The target is the universal stress protein UspA from an unclassified Phenylobacterium.

Target sequence: MSDTSPNPSALGGVLVHVEPGEASHDRVQVAISLAKTMGARLIGLGAEMAQPLVASPYGGVNTAEWVVAMNQQIEEDLAAAQKVFSHEAAGLDSEWRAMRETPARALAALSRSADLIVVSAHPQTNYYRAADPAEVVMRSGRPVLVVPDKGAPLKGDAVVVAWKDTREARRALQDGLPFLQRAKQVVVAAVCSQDETGAVQRQVDDVIDYLSRRGVAARATAKVSVASDAGVVGELNAAAQAIGADLIVAGAYGQSRLREWVFGGVTRTLMDEPTRYLLLSH

Starting minibinder: MSESESIKSIFKIFKEQVKKRLKNGKPNRKEKRIIADEVKWEFKIFMFVLERRLKKASKNGNPESIKEIKEIIKMAKKFLKKVLKKLKR

A model of the two together, with the target as the first chain:
């Protein structure tokens, strides 16, 4: 009567910011691929904010002329972005939205309609026209898939779950299920000090059991290392390299040294290994 | 003040703004790409202003203003090309 094994979790909606020209191409293609694979609705967002100016930055151009011209350029950018999205998303269950807002804030506002947000690792323009991935993670309340610069398409066949016993890591497990349930290999990687190994092993056993009950056959690796950002990132990268993983699932922390561990260190490592994706939950 | 004098002042300020960004941040290659994008975007805005002024000069039948604005557009495009070339290094 009932299924004896769970089906992979679906995503209902995938949200992506679209820019004119080629700047968003890689992340839009990733969002399209995920929408197809997971049967999700694709939501394309155009977003730009006019810089708040008191006076024109250029002599000979008054503030009113500059504001009019700036708003006209934004209109053209949003129209161009819509054209890019319409062509690339043709034939998909999709929606276009446009906002006069910074892309990070616009993504956060529309996250109420999405299960996943797709962002680039490194914005190619300023805050008024491109989204900072850290801001999106912190604001949105949805998992954020960070697309590496010039990386290969996401396969998701091997995935590392970065484990630390935090609320964010527990959210990342749940948010990661659509990816984990489709993966061929899943490794739960925990990095700890030597006096923590017993407690960490019990945590990882619980995580393996949690995943097993949801159709994910995972194995664990617990590594003893100096509790530094570089040490933790090094061990996570080694775990990912060992199985050829192109995706790391992790909890993301706030604006602390731990934030630098998750965003700074992992992002720097992603730059050195350009095919690795991050799925981050806060 | 003539349109030519106004545009020369704009180029001076713009050049100083670009230099300030490069000097203050000692930007790496990726940061230079962002600065170059900002410069291109700001020049698009400036071109919209010049195009609007050109339309007004054409509507008013002012051939000397038309000529001057077109020369300013040419100078601005040459200046942009020079700035972007420097930012690639």
């Amino acid at each position: 009567m009932s299924d004896t094994s769970p089906n992979p979790s679906a995503l209902g909606g995938v949200l992506v910011h679209v820019e004119p020209g080629e700047a968003s191409h890689d992340r839009v293609q990733v969002a399209i691929s995920l929408a197809k694979t997971m049967g999700a609705r694709l939501i394309g967002l155009g977003a730009e904010m006019a810089q708040p100016l008191v006076a024109s930055p250029y002599g000979g151009v008054n503030t009113a002329e500059w504001v009019v011209a700036m708003n006209q350029q934004i209109e053209e950018d949003l129209a161009a972005a819509q054209k890019v999205f319409s062509h690339e998303a043709a034939g998909l269950d999709s929606e276009w939205r446009a906002m006069r807002e910074t892309p990070a804030r616009a993504l956060a506002a529309l996250s109420r309609s999405a299960d996943l947000i797709v962002v680039s690792a490194h914005p190619q323009t300023n805050y008024y026209r491109a989204a900072d991935p850290a801001e999106v993670v912190m604001r949105s309340g949805r998992p954020v898939l960070v697309v590496p610069d010039k990386g290969a398409p996401l396969k998701g066949d091997a995935v590392v779950v970065a484990w630390k016993d935090t609320r964010e890591a527990r959210r990342a497990l749940q948010d990661g299920l659509p990816f984990l349930q489709r993966a061929k290999q899943v490794v739960v990687a925990a990095v700890c000090s030597q006096d923590e190994t017993g407690a960490v092993q019990r945590q990882v056993d619980d995580v393996i059991d949690y995943l097993s009950r949801r159709g994910v056959a995972a194995r664990a690796t617990a590594k003893v290392s100096v509790a530094s950002d570089a040490g933790v990132v090094g061990e996570l990268n080694a775990a990912a390299q060992a199985i050829g993983a192109d995706l790391i699932v992790a909890g993301a922390y706030g604006q602390s040294r731990l934030r630098e561990w998750v965003f700074g260190g992992v992002t720097r490592t992603l730059m050195d290994e350009p095919t690795r994706y991050l799925l981050l939950s806060h | 003040m003539s349109e030519s004098e106004s545009i020369k002042s704009i180029f001076k300020i713009f050049k100083e703004q670009v230099k300030k960004r490069l000097k203050n941040g000692k930007p790496n290659r990726k940061e230079k790409r962002i600065i170059a994008d900002e410069v291109k975007w700001e020049f698009k805005i400036f071109m919209f202003v010049l195009e609007r002024r050109l339309k007004k000069a054409s509507k008013n039948g002012n051939p000397e203003s038309i000529k001057e604005i077109k020369e300013i557009i040419k100078m601005a495009k040459k200046f942009l090309k020079k700035v972007l070339k420097k930012l690639k290094r």

Every structure and outcome here is computed rather than measured.

What happens when the starting binder takes I10->M in helix 1 and W41->F in helix 2? I10 only grazes target V61, while W41 lies against target M70, Q73, I74 and R129 and hydrogen-bonds to D77.

The design comes out behind in the prediction, so the start remains the incumbent. M10 meets target P57, and F41 keeps only Q73 and R129. Phenylalanine is smaller than tryptophan and has no ring NH to offer D77, a plausible cost, though the swaps are not separated here.

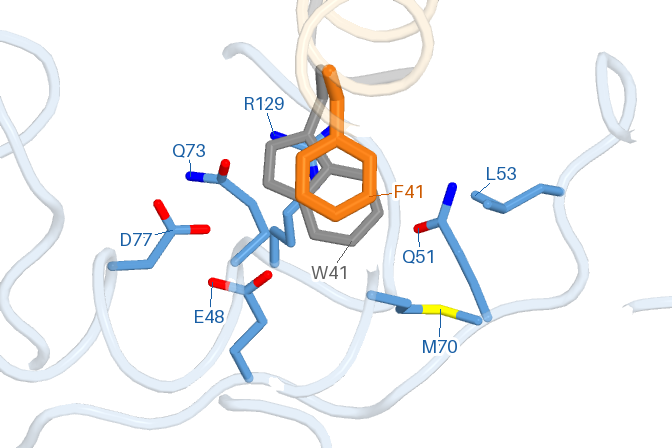
W41->F near target M70, Q73, D77 and R129, with the old side chain gray, the new one orange and target residues blue. Here and below, any dashes link polar atoms that lie close in one sampled model; the description keeps to bonds found in a majority of the models.

How does E38->Y fare? This helix 2 glutamate rests against target N126 and hydrogen-bonds to it.

In the prediction it comes out behind the incumbent. Y38 merely brushes target R129, and binder W41 loses target I74. Helix 1 gains contact with target P57 and Y58, apparently too little to compensate.

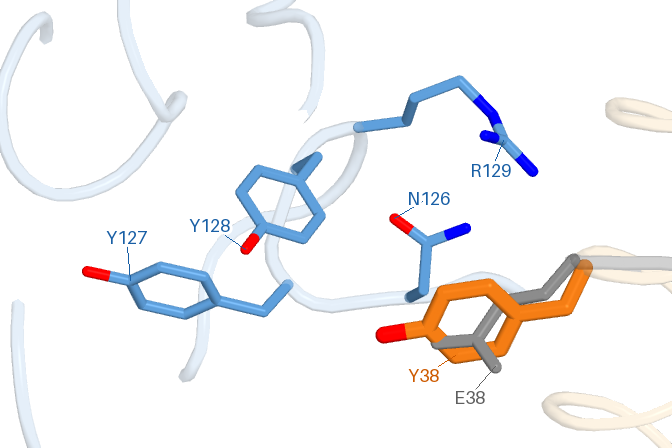
E38->Y beside target N126, Y127, Y128 and R129.

What about F46->L, which replaces a helix 2 ring lying against target W66?

This design comes out ahead in the prediction and becomes the incumbent, carrying L46 forward. The leucine only skims W66, so the contacts do not explain the gain. Perhaps a smaller hydrophobic side chain fits more easily beside the bulky tryptophan.

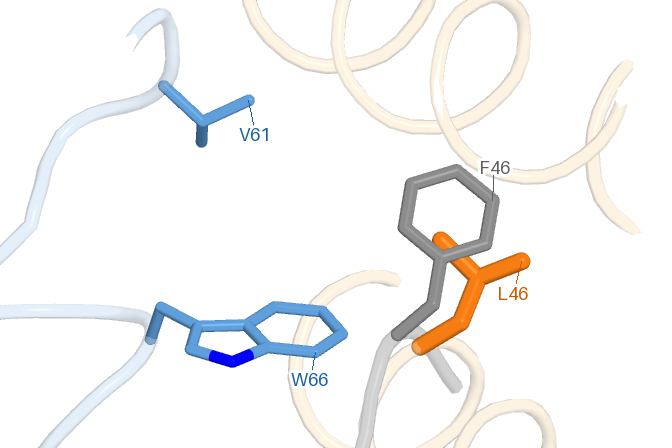
F46->L with target V61 and W66.

What do I10->K and F48->A do together? In the incumbent, I10 contacts target W66, and F48 in helix 2 covers target A69 and Q72.

The prediction puts the design about level, and the incumbent stays. K10 meets target V61 and forms a salt bridge with E65, while A48 hardly reaches A69. A gain may offset a loss, or neither swap may matter much.

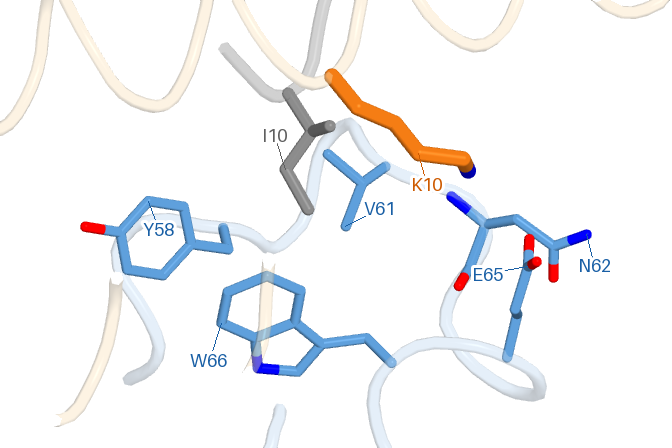
I10->K among target V61, N62, E65 and W66.

How does W41->F do alone? The binder's tryptophan still spans target M70, Q73, I74 and R129, with its hydrogen bond to D77.

It comes out far behind in the prediction. F41 retains Q73 and R129 but gives up M70, I74 and D77, and binder I45 loses Q73. With the swap isolated, the likely lesson is that an aromatic ring is not enough: this site suits tryptophan's breadth and its hydrogen-bond donor.

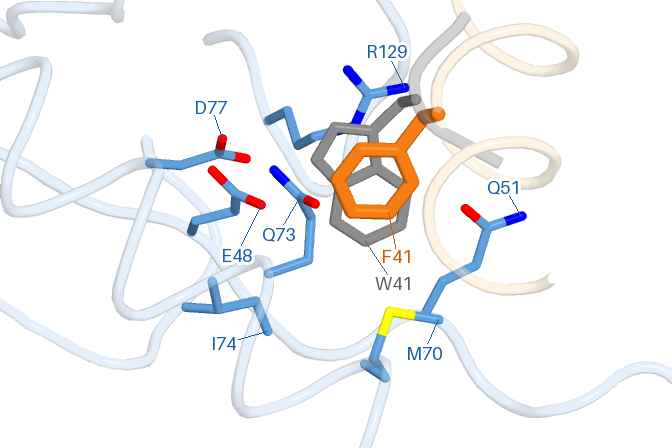
W41->F with target M70, Q73, I74, D77 and R129.

Suppose helix 2 takes both I34->F and E38->Y? The old residues face a target loop, I34 touching T125 and E38 hydrogen-bonding to N126.

The pair comes out far behind the incumbent in the prediction. F34 still touches T125, while Y38 loses N126 and makes only glancing contact with target R129. Bulky rings may suit this polar loop poorly. The tyrosine has already been a setback alone, but the share due to F34 is unknown.

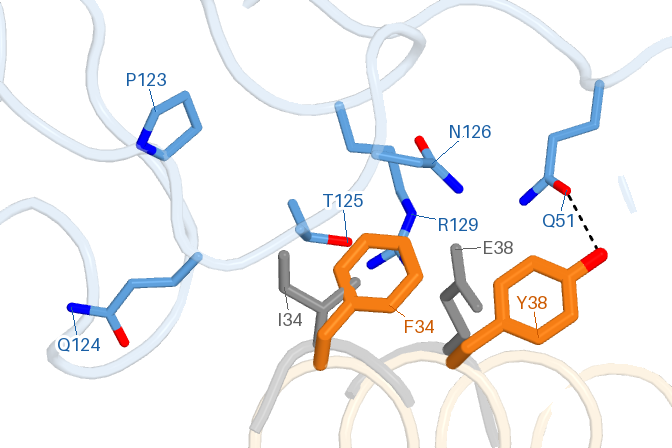
I34->F and E38->Y along target Q124, T125, N126 and R129.

Where do I45->L and V49->R leave the binder? Both sit in helix 2, I45 nestled among target W66, A69, M70 and Q73, and V49 against target E65.

They leave it far behind in the prediction. The model cannot place this design reliably on the target, so no new contacts can be described. Leucine's different branching might spoil a close fit, or arginine might be too large for its place, but neither can be singled out.

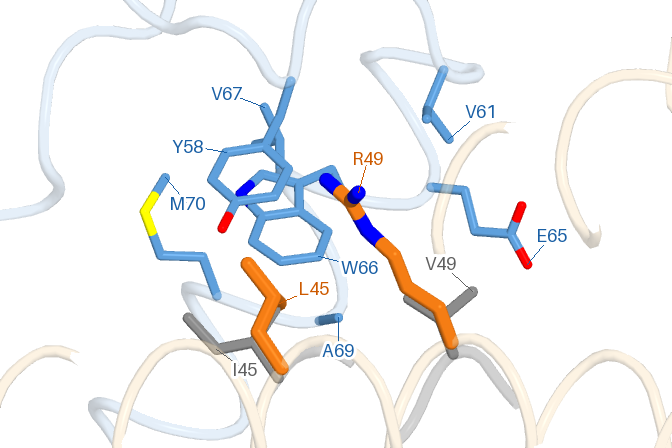
I45->L and V49->R, laid onto the incumbent's pose, near target E65, W66, A69 and M70.

What follows from K30->E with L46->G? These helix 2 residues have only faint contacts, K30 with target H122 and L46 with target W66.

The design comes out far behind in the prediction, and the binder shifts on the target. E30 settles against H122, while G46 remains at the fringe of W66. Glycine tends to destabilize helices, and glutamate brings negative charge toward target D149, so either swap could contribute.

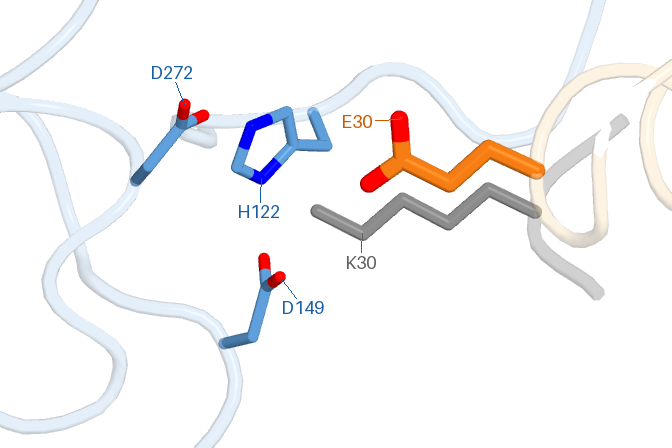
K30->E near target H122, D149 and D272.

And if helix 2 carries K44->I and V49->L? K44 leans on target Q73, and V49 on target E65.

The prediction has this design far behind the incumbent. I44 keeps Q73, and L49 reaches target W66 and A69 as well as E65, so lost contacts are not the explanation. Leucine may crowd the target helix, or lysine's charge may be useful near this acidic surface.

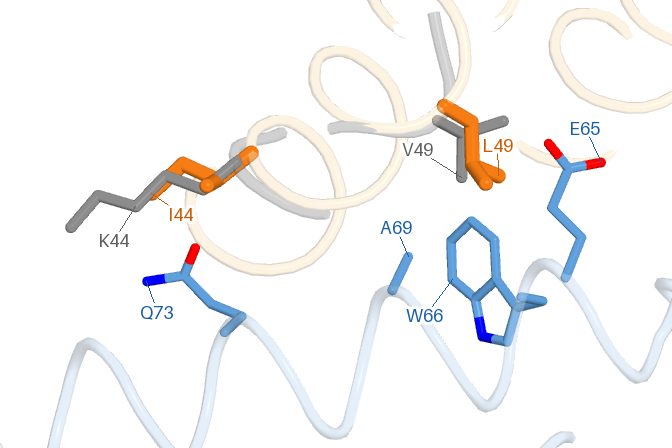
V49->L and K44->I facing target E65, W66, A69 and Q73.

What is the effect of E42->N together with F48->K? In helix 2, E42 scarcely reaches target W66, and F48 lies over target A69 and Q72.

This design comes out far ahead in the prediction and is the new incumbent, with N42 and K48 joining L46. K48 keeps A69 and Q72, contacts and hydrogen-bonds to target Q73, and forms a salt bridge with target E76. N42 only brushes target Q51 and W66. Elsewhere, binder V49 gains W66 and binder E38 loses its hydrogen bond to target N126. Lysine probably suits the site because its carbon chain preserves packing while its charged tip finds polar partners. Removing the charge of E42 may also help, so the credit belongs to the pair.

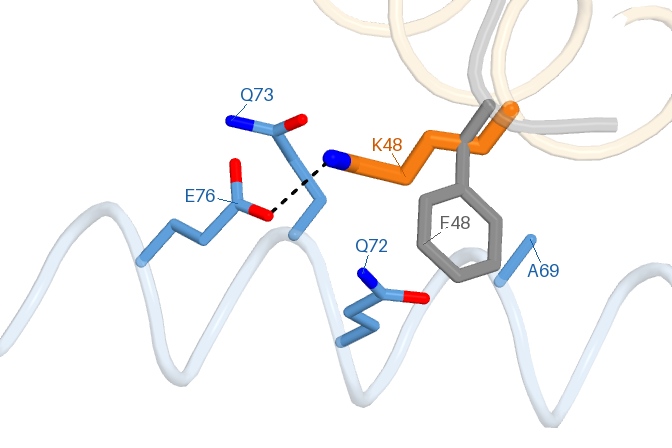
F48->K with target A69, Q72, Q73 and E76.

How does helix 1 respond to I13->F, where the isoleucine sits against target A55?

The result is roughly a tie in the prediction, and I13 stays. F13 only grazes target S56, while binder Q17 and N42 pick up target L53 and binder W41 picks up target E48. Contacts around this loop seem able to rearrange at little cost.

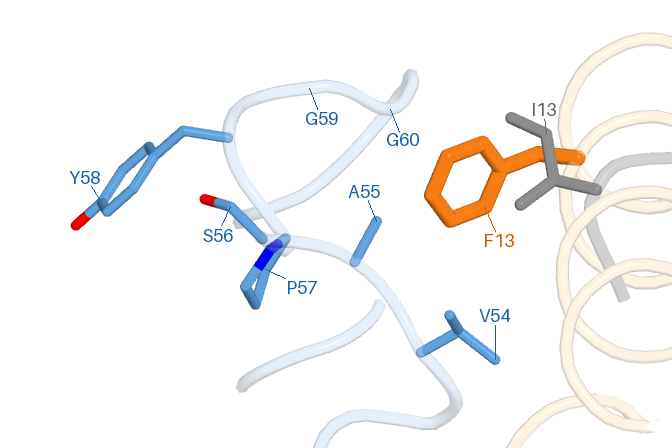
I13->F beside target V54, A55, S56, P57 and Y58.

What comes of I10->L paired with R52->H? I10 now touches target N62, and R52 in helix 2 hydrogen-bonds to target Q72.

The design comes out about even with the incumbent in the prediction and is not kept. L10 lies against target V61 and W66, while H52 loses the hydrogen bond and just skims target E65. Both positions appear tolerant, although opposing effects could cancel.

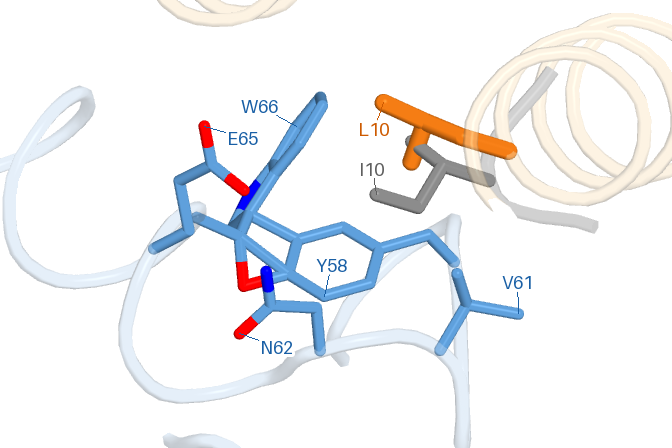
I10->L near target V61, N62 and W66.

What if the binder takes I34->T and W41->S? I34 contacts target T125, and W41 holds its place among target M70, Q73, I74, D77 and R129.

In the prediction the design comes out far behind. T34 has no lasting target contact, and S41 offers only a hydrogen bond to R129. Binder D37 also moves its hydrogen bonding from T125 to target N126. Serine cannot fill the space tryptophan leaves, which is probably costly, though T34 may add to the loss.

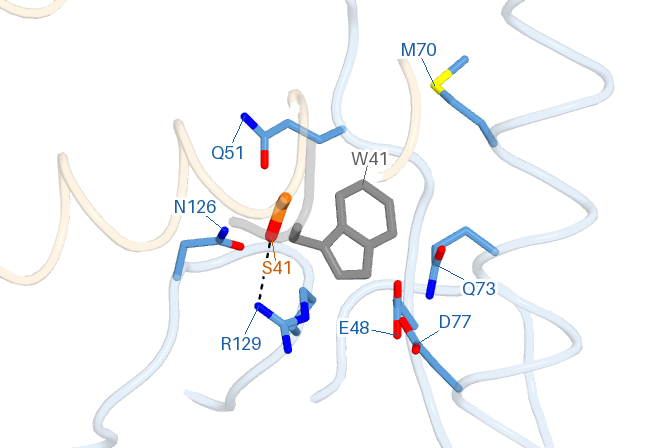
W41->S amid target M70, Q73, D77, N126 and R129.

How does W41->F play out with N42 and K48 in the binder? The tryptophan has the same target partners as before, including its hydrogen bond to D77.

It comes out behind the incumbent in the prediction. F41 again keeps only target Q73 and R129, and binder I45 again loses Q73. The setback is smaller than when this swap was last made alone, but the preference for tryptophan persists.

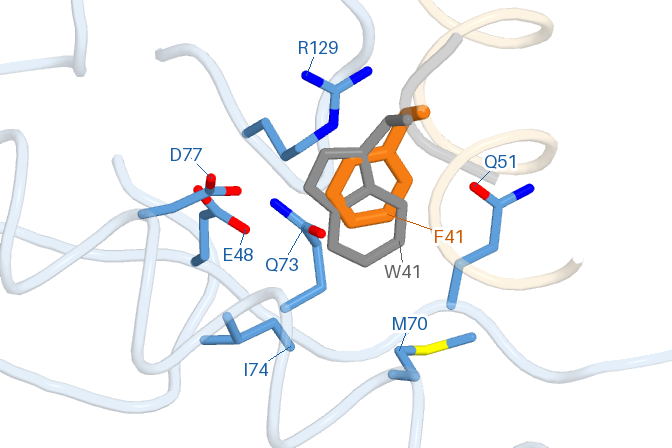
W41->F shown against target M70, Q73, I74, D77 and R129.

What does K30->I do? In this incumbent, K30 lies against target H122, hydrogen-bonds to it and forms a salt bridge with target D149.

The prediction shows little change, and K30 stays. I30 keeps the contact with H122 without either polar interaction. Those bonds may be worth little on balance, as is common where water competes for charged groups.

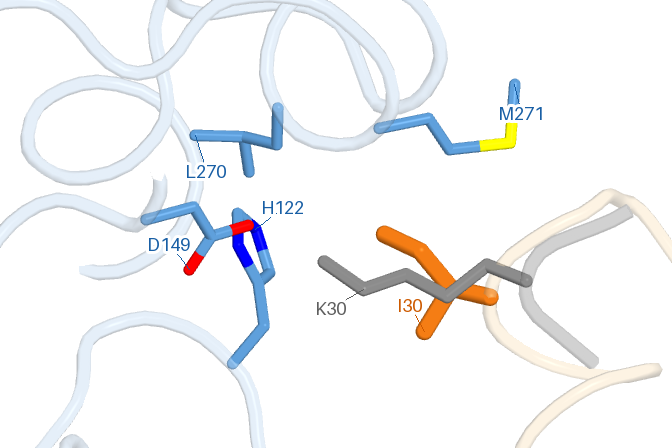
K30->I near target H122, D149, L270 and M271.

How does the charge reversal R52->E fare, given the binder arginine's hydrogen bond to target Q72?

It comes out about level in the prediction, leaving the incumbent in place. E52 has no settled partner on the target, while binder W41 gains contact and a hydrogen bond with target E48, and binder N42 meets target L53. Together with the histidine design, this suggests the bond to Q72 is dispensable.

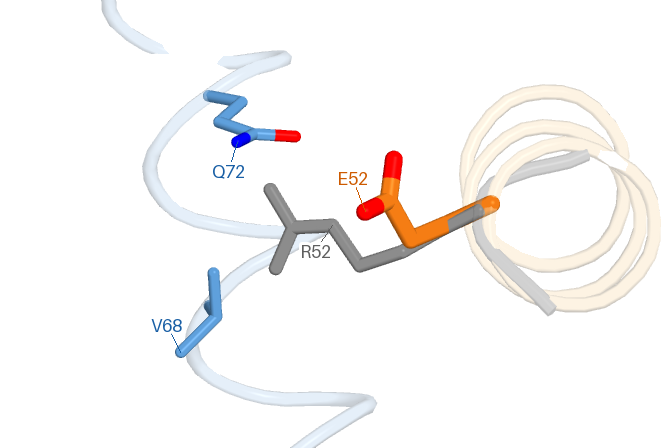
R52->E beside target V68 and Q72.

What happens with W41->E? The binder's tryptophan rests on target M70, Q73, I74 and R129 and donates a hydrogen bond to D77.

The design comes out far behind in the prediction. E41 touches R129 and forms a salt bridge with it, but sits close to the equally negative D77 and loses the other packing. Binder K30 and I34 also stop resting against target H122 and T125, respectively. The new salt bridge apparently cannot repay the repulsion and lost hydrophobic contact.

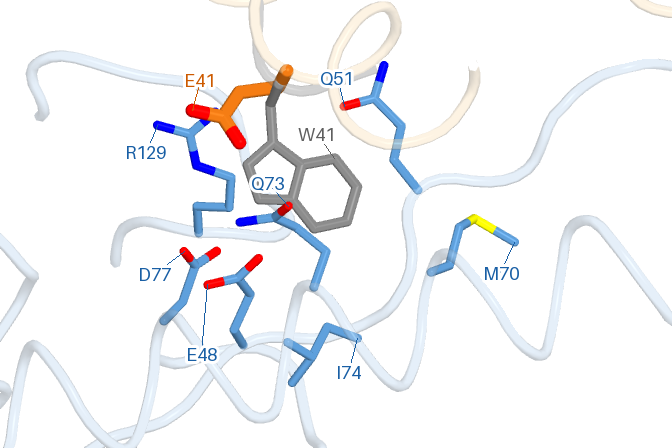
W41->E among target M70, Q73, I74, D77 and R129.

Which design is best overall? It is the incumbent carrying E42->N, F46->L and F48->K, which comes out far ahead of the start in the prediction and has a confidently modelled interface.

Final sequence: MSESESIKSIFKIFKEQVKKRLKNGKPNRKEKRIIADEVKWNFKILMKVLERRLKKASKNGNPESIKEIKEIIKMAKKFLKKVLKKLKR

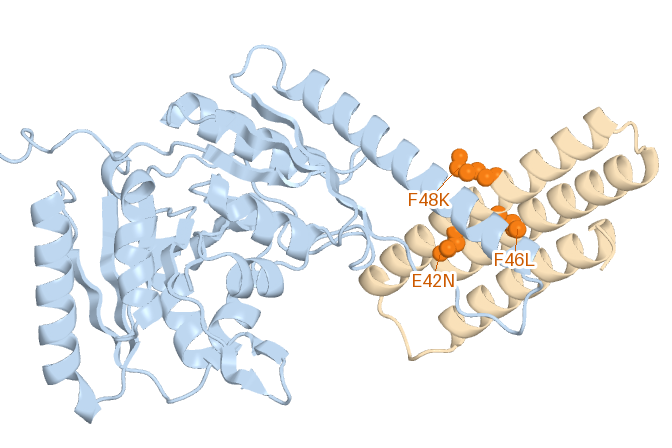
The whole final complex, with the target pale blue, the binder pale orange and the side chains changed by E42->N, F46->L and F48->K as orange spheres.

What, then, does this target want from a binder? The predictions favor a helix laid along the target's helical stretch from E65 to D77, anchored by binder W41. Tryptophan there combines broad packing with a hydrogen bond to D77, and every design replacing it falls behind. Binder I45 and V49 supply compact hydrophobic contact around target W66, and leucine is preferred to phenylalanine at binder position 46. Lysine at 48, reaching target Q73 and E76, is favored in combination with neutral asparagine at 42. Binder D37 and R53 form salt bridges with target R129 and E65, respectively, though no swap tests their worth. Binder positions 10, 13 and 52 look more forgiving, and 30 accepts isoleucine.

The predictions argue against a smaller or acidic residue at binder position 41 and against tyrosine at 38. They also disfavor the pairs I45->L with V49->R, K44->I with V49->L, and K30->E with L46->G, which suggests caution about enlarging position 49 or putting glycine in the binding helix.